# Designing a minibinder for a carboxypeptidase regulatory-like domain protein

The target is a carboxypeptidase regulatory-like domain-containing protein from Alphaproteobacteria.

Target sequence: MRFVLAGAARPSVALFAGALCACQSAAPPPPQGRFDPAEAAFIRREGETALKGQAFLRDPHGRVDVRYASGEVVRLIPATAYARARFAQFYGDKKFVPAQQAQSPTHDPDYLSFMRTTKADATGRFVFDKLAPGRYFVATQLTWTPAGRWLSEGGAMYDEVEVTGKESEPIRMILSGN

Starting minibinder: NDDIDFEEFDEFNTDFYFKKQMKKFKKEFEKIMEEAERGDKEDARRKLRQLRKEMKEFFRLMYRNLLRRLNQ

Folding the sequences together gives this model.
Amino acid sequence: MRFVLAGAARPSVALFAGALCACQSAAPPPPQGRFDPAEAAFIRREGETALKGQAFLRDPHGRVDVRYASGEVVRLIPATAYARARFAQFYGDKKFVPAQQAQSPTHDPDYLSFMRTTKADATGRFVFDKLAPGRYFVATQLTWTPAGRWLSEGGAMYDEVEVTGKESEPIRMILSGN
Amino acid sequence: NDDIDFEEFDEFNTDFYFKKQMKKFKKEFEKIMEEAERGDKEDARRKLRQLRKEMKEFFRLMYRNLLRRLNQ
Repeated sequence: MRFVLAGAARPSVALFAGALCACQSAAPPPPQGRFDPAEAAFIRREGETALKGQAFLRDPHGRVDVRYASGEVVRLIPATAYARARFAQFYGDKKFVPAQQAQSPTHDPDYLSFMRTTKADATGRFVFDKLAPGRYFVATQLTWTPAGRWLSEGGAMYDEVEVTGKESEPIRMILSGN
Repeated sequence: NDDIDFEEFDEFNTDFYFKKQMKKFKKEFEKIMEEAERGDKEDARRKLRQLRKEMKEFFRLMYRNLLRRLNQ
């Protein structure tokens, strides 16, 4: 096979093994610009607002009604210019990316240190307390293996929320990739 | 309970998805061979045919993902 981007002659075992070992080195380049800790600092301040959400996906083949993000890590991310560029690169104009197509860009090491995390319960419910005013991304992942199969399905999803600091009730969110 | 590496706290890492899926296929292949050694050869053959179909689908998805990266 003679393609300009050749590699098909070795797709069986070598591509298989190479893909697992080389995937880290083949990650997409980082977004332009650098993560700015000062822009993210508000996530570390204690505010008074709570966010209460529920994360789930609908089965695209209708085998079950809902797949809850049970026990999945949910991430709260300050919506800095850096983070916004990452999400635009990763999600495009959608709020969901299938697992097979999902490749996070490389990141500034400090980006991860300004996230908060929690775990969703058995029905995909999660809470972030004491949010300072600002804009946040809320992101999670959900994969499942259909009955009688071994190949997993699912993907990554996010939404954006603004905390004003003047909310009289918890902010409610449905995190479902829509 | 599979060993899940949580060092990526990113939005999602498809490399971990592919790696985890490969571990699952390896485990299922080992179970099928163990079943055949116990004498359940018809059931083992049926499962092996299904595993082959799913591994083909998996490799097609991996290939498309890698091609997409190469064409960026």

All structures and effects described here come from computation, not from experiment.

## Candidate 1

F25Q/F59V/R68K lowers predicted affinity. Binder Q25, in the first helix, still touches target W150, while in the second helix V59 stays against target F16 and K68 grazes target Q101. Glutamine may cover a tryptophan less well than phenylalanine does, though nearby hydrogen bonds also rearrange. The starting design remains the template.

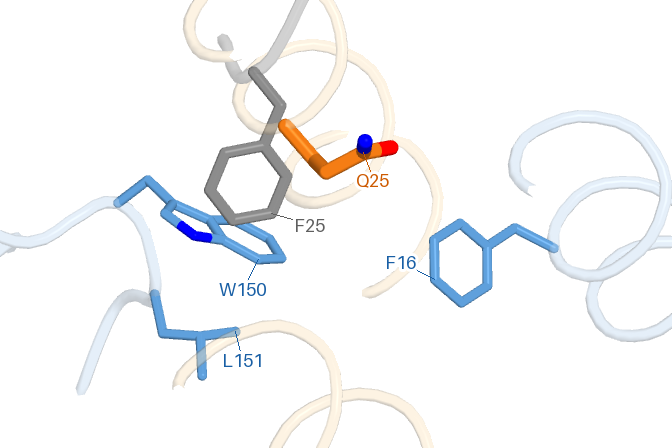
F25Q near target F16, W150 and L151, with the old side chain gray, the new one orange and target residues blue. In every panel, a dashed line is a polar contact in that particular model; the text follows the consensus of the predictions, so the two can differ.

## Candidate 2

F9W/T14Y/M22W/F59V is much less likely to bind, by the model. In the template, binder F9 lies against target L112, and T14 hydrogen-bonds to the backbone of target A102. Larger rings could crowd these sites, but the candidate has no reliable pose to check.

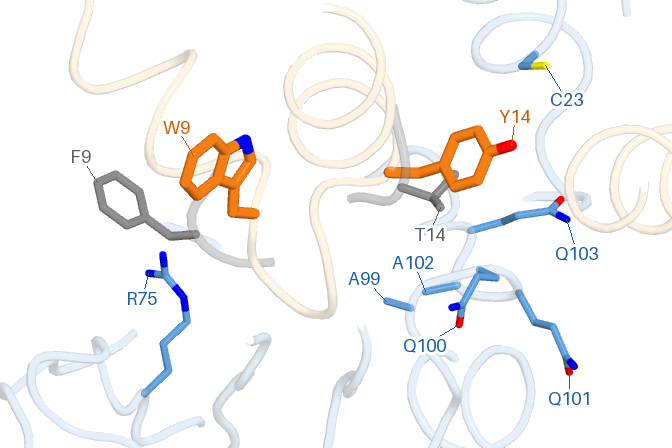
T14Y and F9W with target R75 and A99 through Q103.

## Candidate 3

With D10S/K24Y/E28Q/L61V, the modelled interface deteriorates sharply. Serine cannot form the salt bridge that D10, in the binder's N-terminal loop, makes with target R86. Binder K24 and E28, hydrogen-bonded to target T145 and W150 respectively, change too. No dependable pose emerges, so the cause stays open.

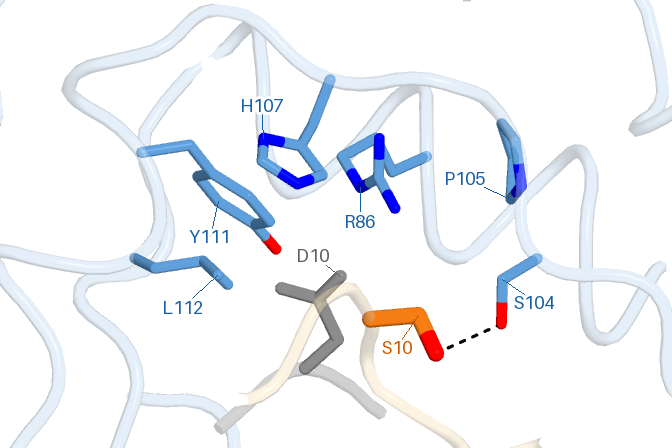
D10S beside target R86, S104, H107 and Y111.

## Candidate 4

F9W/D10T/F12Y/F25S is predicted to be strongly deleterious. In the template, binder F12 fills a largely nonpolar pocket formed by target F90, A99, A102, Q141, T143 and A156. A tyrosine hydroxyl may fit poorly there, and D10's charge is lost as well, but the model cannot place this binder with confidence.

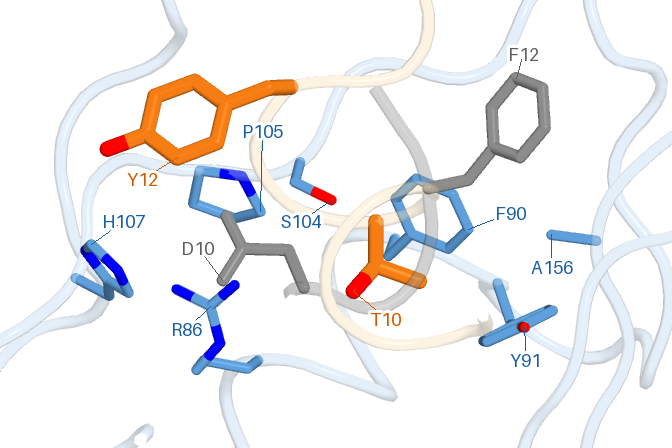
F12Y and D10T overlaid on the template's pose, near target R86, F90 and A156.

## Candidate 5

D10R/F12H/K24N/L66M is expected to be a much weaker binder, again without a settled pose. A positive charge replaces the acid that paired with target R86, and a polar ring replaces the phenylalanine in the pocket. Either could be costly, whereas binder L66 had no lasting contact to lose.

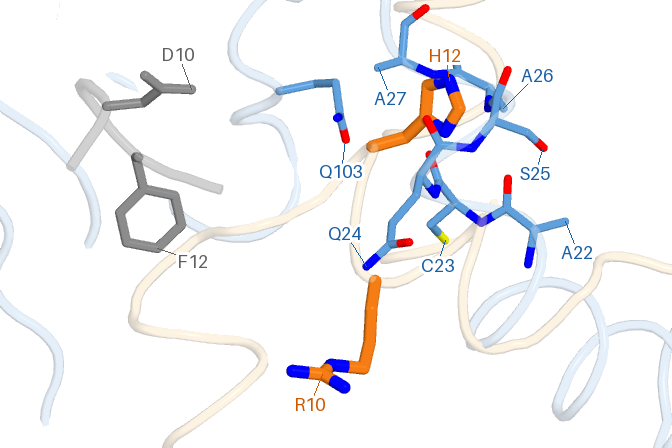
F12H and D10R overlaid on the template's pose, with target A22 through A27 and Q103.

## Candidate 6

The modelled interface improves with F6W/T14A/K24T/R69E, which becomes the template. Binder F6 had no stable partner, but W6 lies against target V73 and hydrogen-bonds through its backbone to target R75.

The pose shifts. Binder A14 and T24 give up hydrogen bonds to target A102 and T145, and E69 only brushes target Q103. Anchoring the loop with a larger ring may outweigh those losses, although W6 is never tested alone.

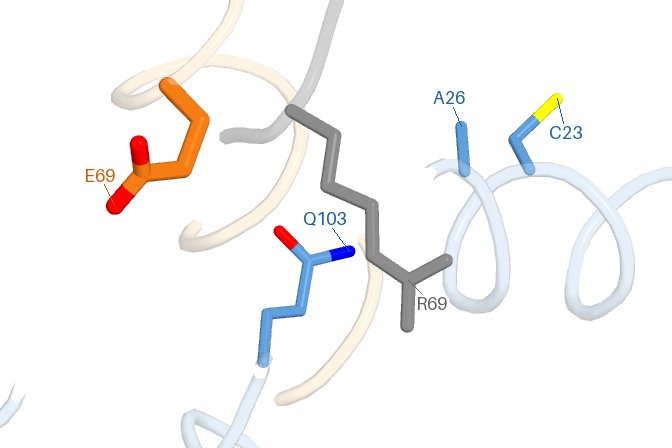
R69E near target C23, A26 and Q103.

## Candidate 7

Predicted affinity is far lower for E7Q/Q21F/L61S. Binder Q21, in the first helix, hydrogen-bonds to target S152 and the backbone of target W150, which a phenyl ring cannot do. Serine also offers less surface than L61 laid against target Q100. With no trustworthy pose, both explanations are tentative.

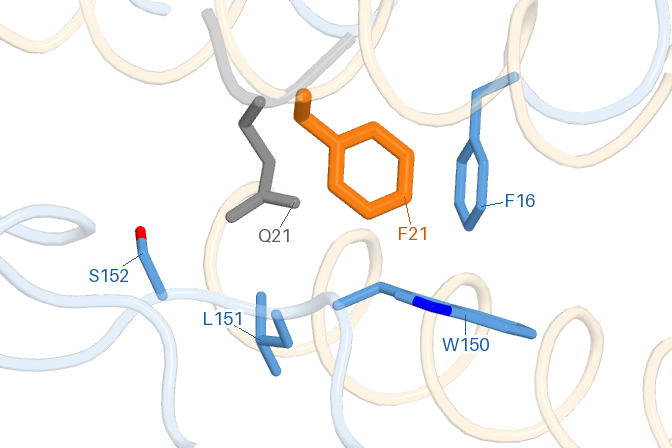
Q21F overlaid on the template's pose, beside target W150, L151 and S152.

## Candidate 8

E8A/T24I/L51K/E54D makes binding much less likely, by the model. Binder E54 reached from the second helix to the backbone of target W150 and L151. The shorter D54 loses the L151 hydrogen bond but gains a salt bridge to target R149. Binder I24 and K51 still touch target W150 in a shifted pose, so the contacts do not readily explain so large a drop.

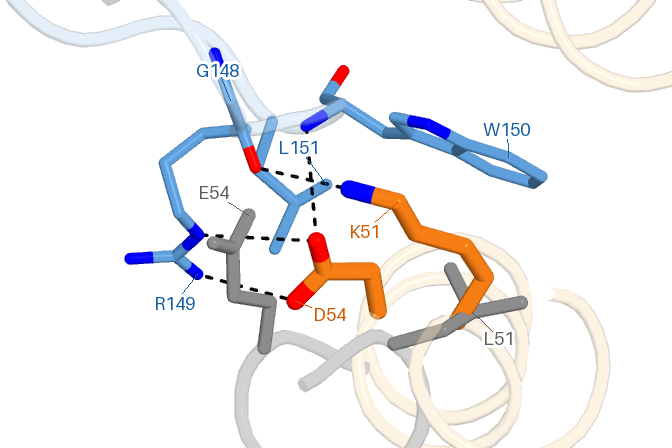
E54D and L51K against target G148, R149, W150 and L151.

## Candidate 9

D10S/E11P/R68Q is predicted to be highly deleterious. Binder D10 and E11 both formed salt bridges with target R86, while S10 and P11 make only glancing contacts. Binder F12 also slips away from target A99, A102 and G155. The acidic pair may help hold the neighboring ring in its pocket.

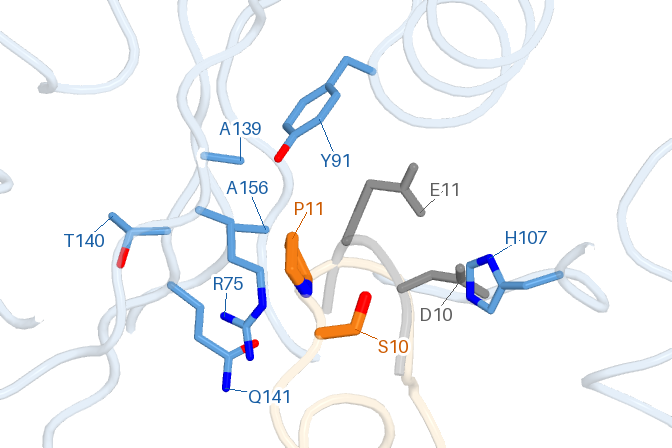
E11P and D10S near target R75, H107, Q141 and A156.

## Candidate 10

The modelled interface deteriorates badly with D10A/L61S/R68Q. Alanine gives up D10's salt bridge to target R86 and hydrogen bond to target H107, and binder E11 lets go of target S104. Binder S61 still touches target Q100, and Q68 gains a hydrogen bond to target Q103, so suspicion falls mainly on the loop.

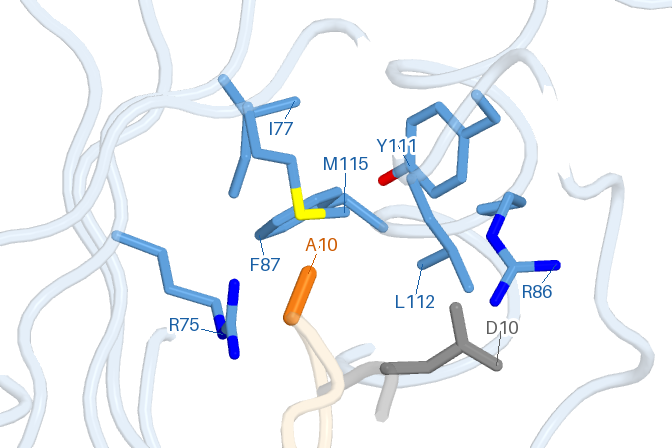
D10A among target R75, I77, R86, Y111 and M115.

## Candidate 11

A much weaker binder is expected from E11K/F12M/F18L/E57M. Binder K11 loses the salt bridge to target R86, and M12 rests on target F90 rather than filling F12's pocket. Binder position 18 stays out of contact and M57 stays on target L151, suggesting that the reversed charge or the missing ring matters more.

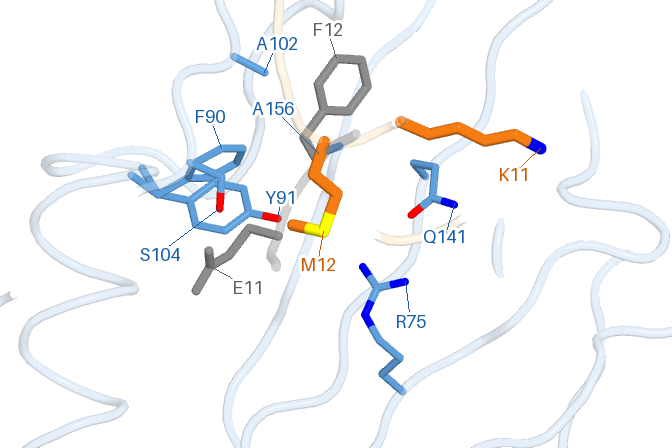
F12M and E11K near target F90, A102, Q141 and A156.

## Candidate 12

D10Q/Q21N/E57L sharply lowers predicted affinity. The neutral Q10 has no lasting contact with the target. Binder N21 keeps its hydrogen bonds to target S152 but no longer reaches the backbone of target W150, while L57 remains on target L151. Both charge and side-chain length may be involved.

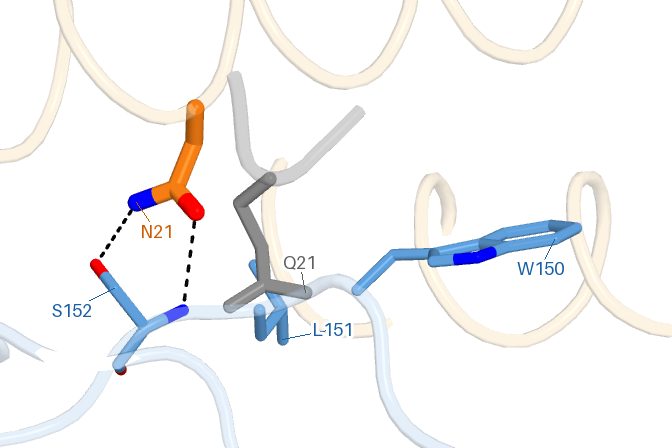
Q21N beside target W150, L151 and S152.

## Candidate 13

By the model, F25M/E54R/N65V/L66P is far less likely to bind, and its pose is unresolved. Arginine replaces the glutamate that hydrogen-bonded to the target backbone, bringing a positive charge near target R149. Binder F25's ring leaves target W150 and L151, and proline could disrupt the second helix.

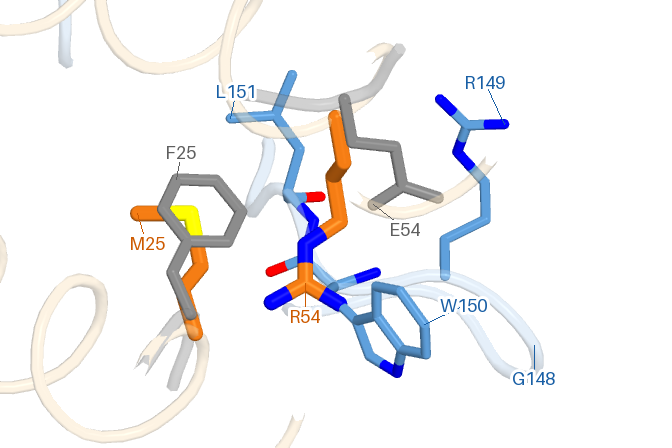
E54R and F25M overlaid on the template's pose, with target G148 through L151.

## Candidate 14

D2L/F9H/F12P/Y17F is predicted to be beneficial and becomes the template. As the pose shifts, binder F17 takes over F12's pocket among target A99, A102, Q141, T143, G155 and A156, while P12 rests on target Q141. The pocket seems to want a phenyl ring, whichever position supplies it.

The loop also finds new partners. Unlike the unattached D2, binder L2 lies against target E46, R116 and K130 and pairs backbones with target R44. Binder H9 trades F9's backbone bond to target R75 for one to target L112. No single replacement can be given the credit.

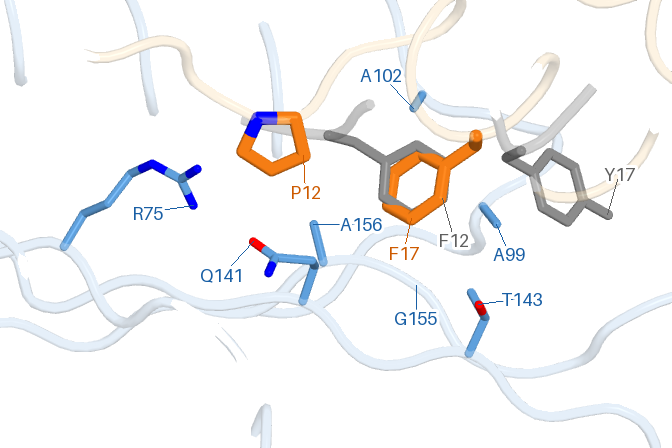
F12P and Y17F with target A99, A102, Q141, T143, G155 and A156.

## Candidate 15

Predicted affinity falls steeply with E11F/M62Q/N65H. Binder F11 gains packing against target F87 and F90 but sacrifices E11's salt bridge to target R86 and hydrogen bond to target Y111. Binder H65 drops a hydrogen bond to the backbone of target Q100, and L2 loses much of its hold. Nonpolar contact appears to be a poor substitute for the acid.

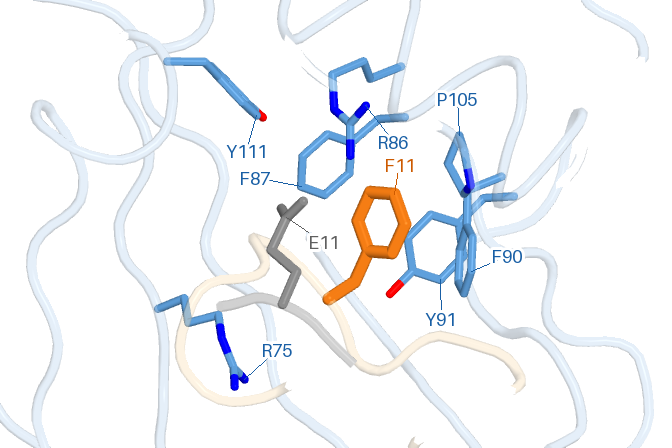
E11F among target R86, F87, F90, P105 and Y111.

## Candidate 16

E8K/N13S/E28A is expected to be a stronger binder and is carried forward. Binder K8, S13 and A28 touch the same target residues as before: L112, S104 and W150, respectively. E28's hydrogen bond to target W150 is gone, but binder D10 gains a salt bridge to target R75, and F25 gains contact with target L151. The benefit may therefore be indirect.

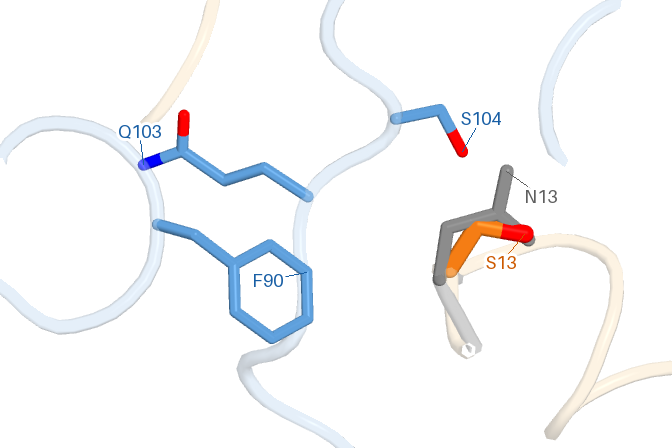
N13S near target F90, Q103 and S104, with the old binder overlaid on the new pose.

## Candidate 17

With D15F/K20H/E54Q/Q72E, the modelled interface deteriorates, so the template stands. Binder H20 loses K20's salt bridge to target E72 and hydrogen bond to target T143. Binder Q54 keeps its hydrogen bonds to the target backbone but cannot form a salt bridge with target R149. These lost charge pairs may explain the decline, along with a shift that loosens binder L2.

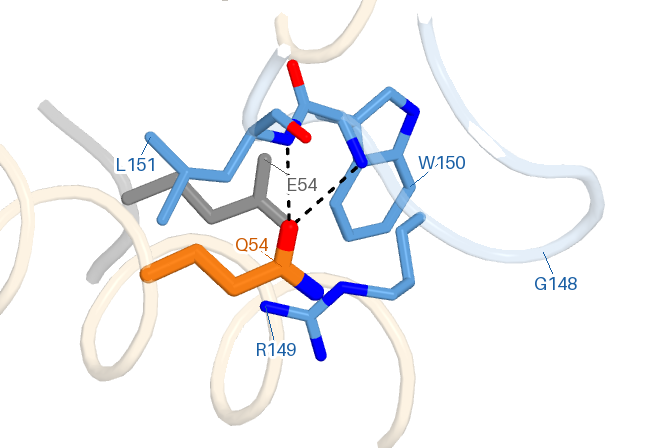
E54Q beside target G148, R149, W150 and L151.

## What this target wants

Candidate 16 is the best design, combining the replacements from candidates 6, 14 and 16. It has a confidently modelled interface and is predicted to be a much stronger binder than the starting design.

Final sequence: NLDIDWEKHDEPSADFFFKKQMKTFKKAFEKIMEEAERGDKEDARRKLRQLRKEMKEFFRLMYRNLLRELNQ

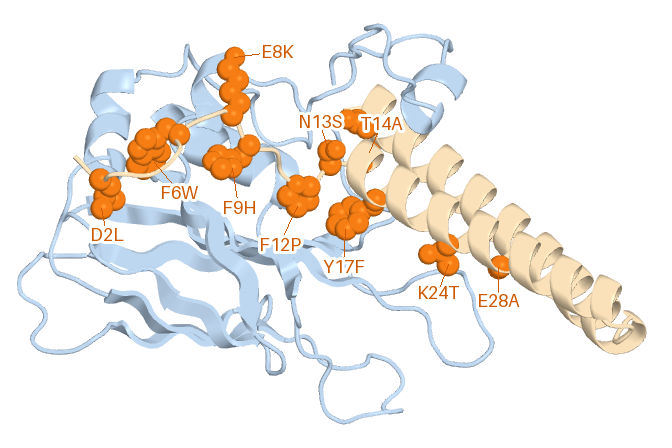
The final complex, with the target pale blue, the binder pale orange and side chains that differ from the start as orange spheres.

The predictions favor a phenyl ring, here binder F17, in the pocket around target A99, A102, Q141 and A156. They also favor acids at binder positions 10 and 11, facing target R75 and R86, and large hydrophobic side chains at positions 2 and 6, near target R44 and R116.

Around target W150 and L151, the favored helices combine nonpolar packing from F25 and L51 with the long polar side chains of Q21 and E54, which reach the target backbone. Binder K20 adds a charge pair with target E72.

The changes to avoid, by the model, are removing the acids at binder positions 10, 11 and 54, replacing Q21 or F25, and taking the phenyl ring out of the pocket without supplying another. Every replacement was tested alongside others, so these preferences remain inferences.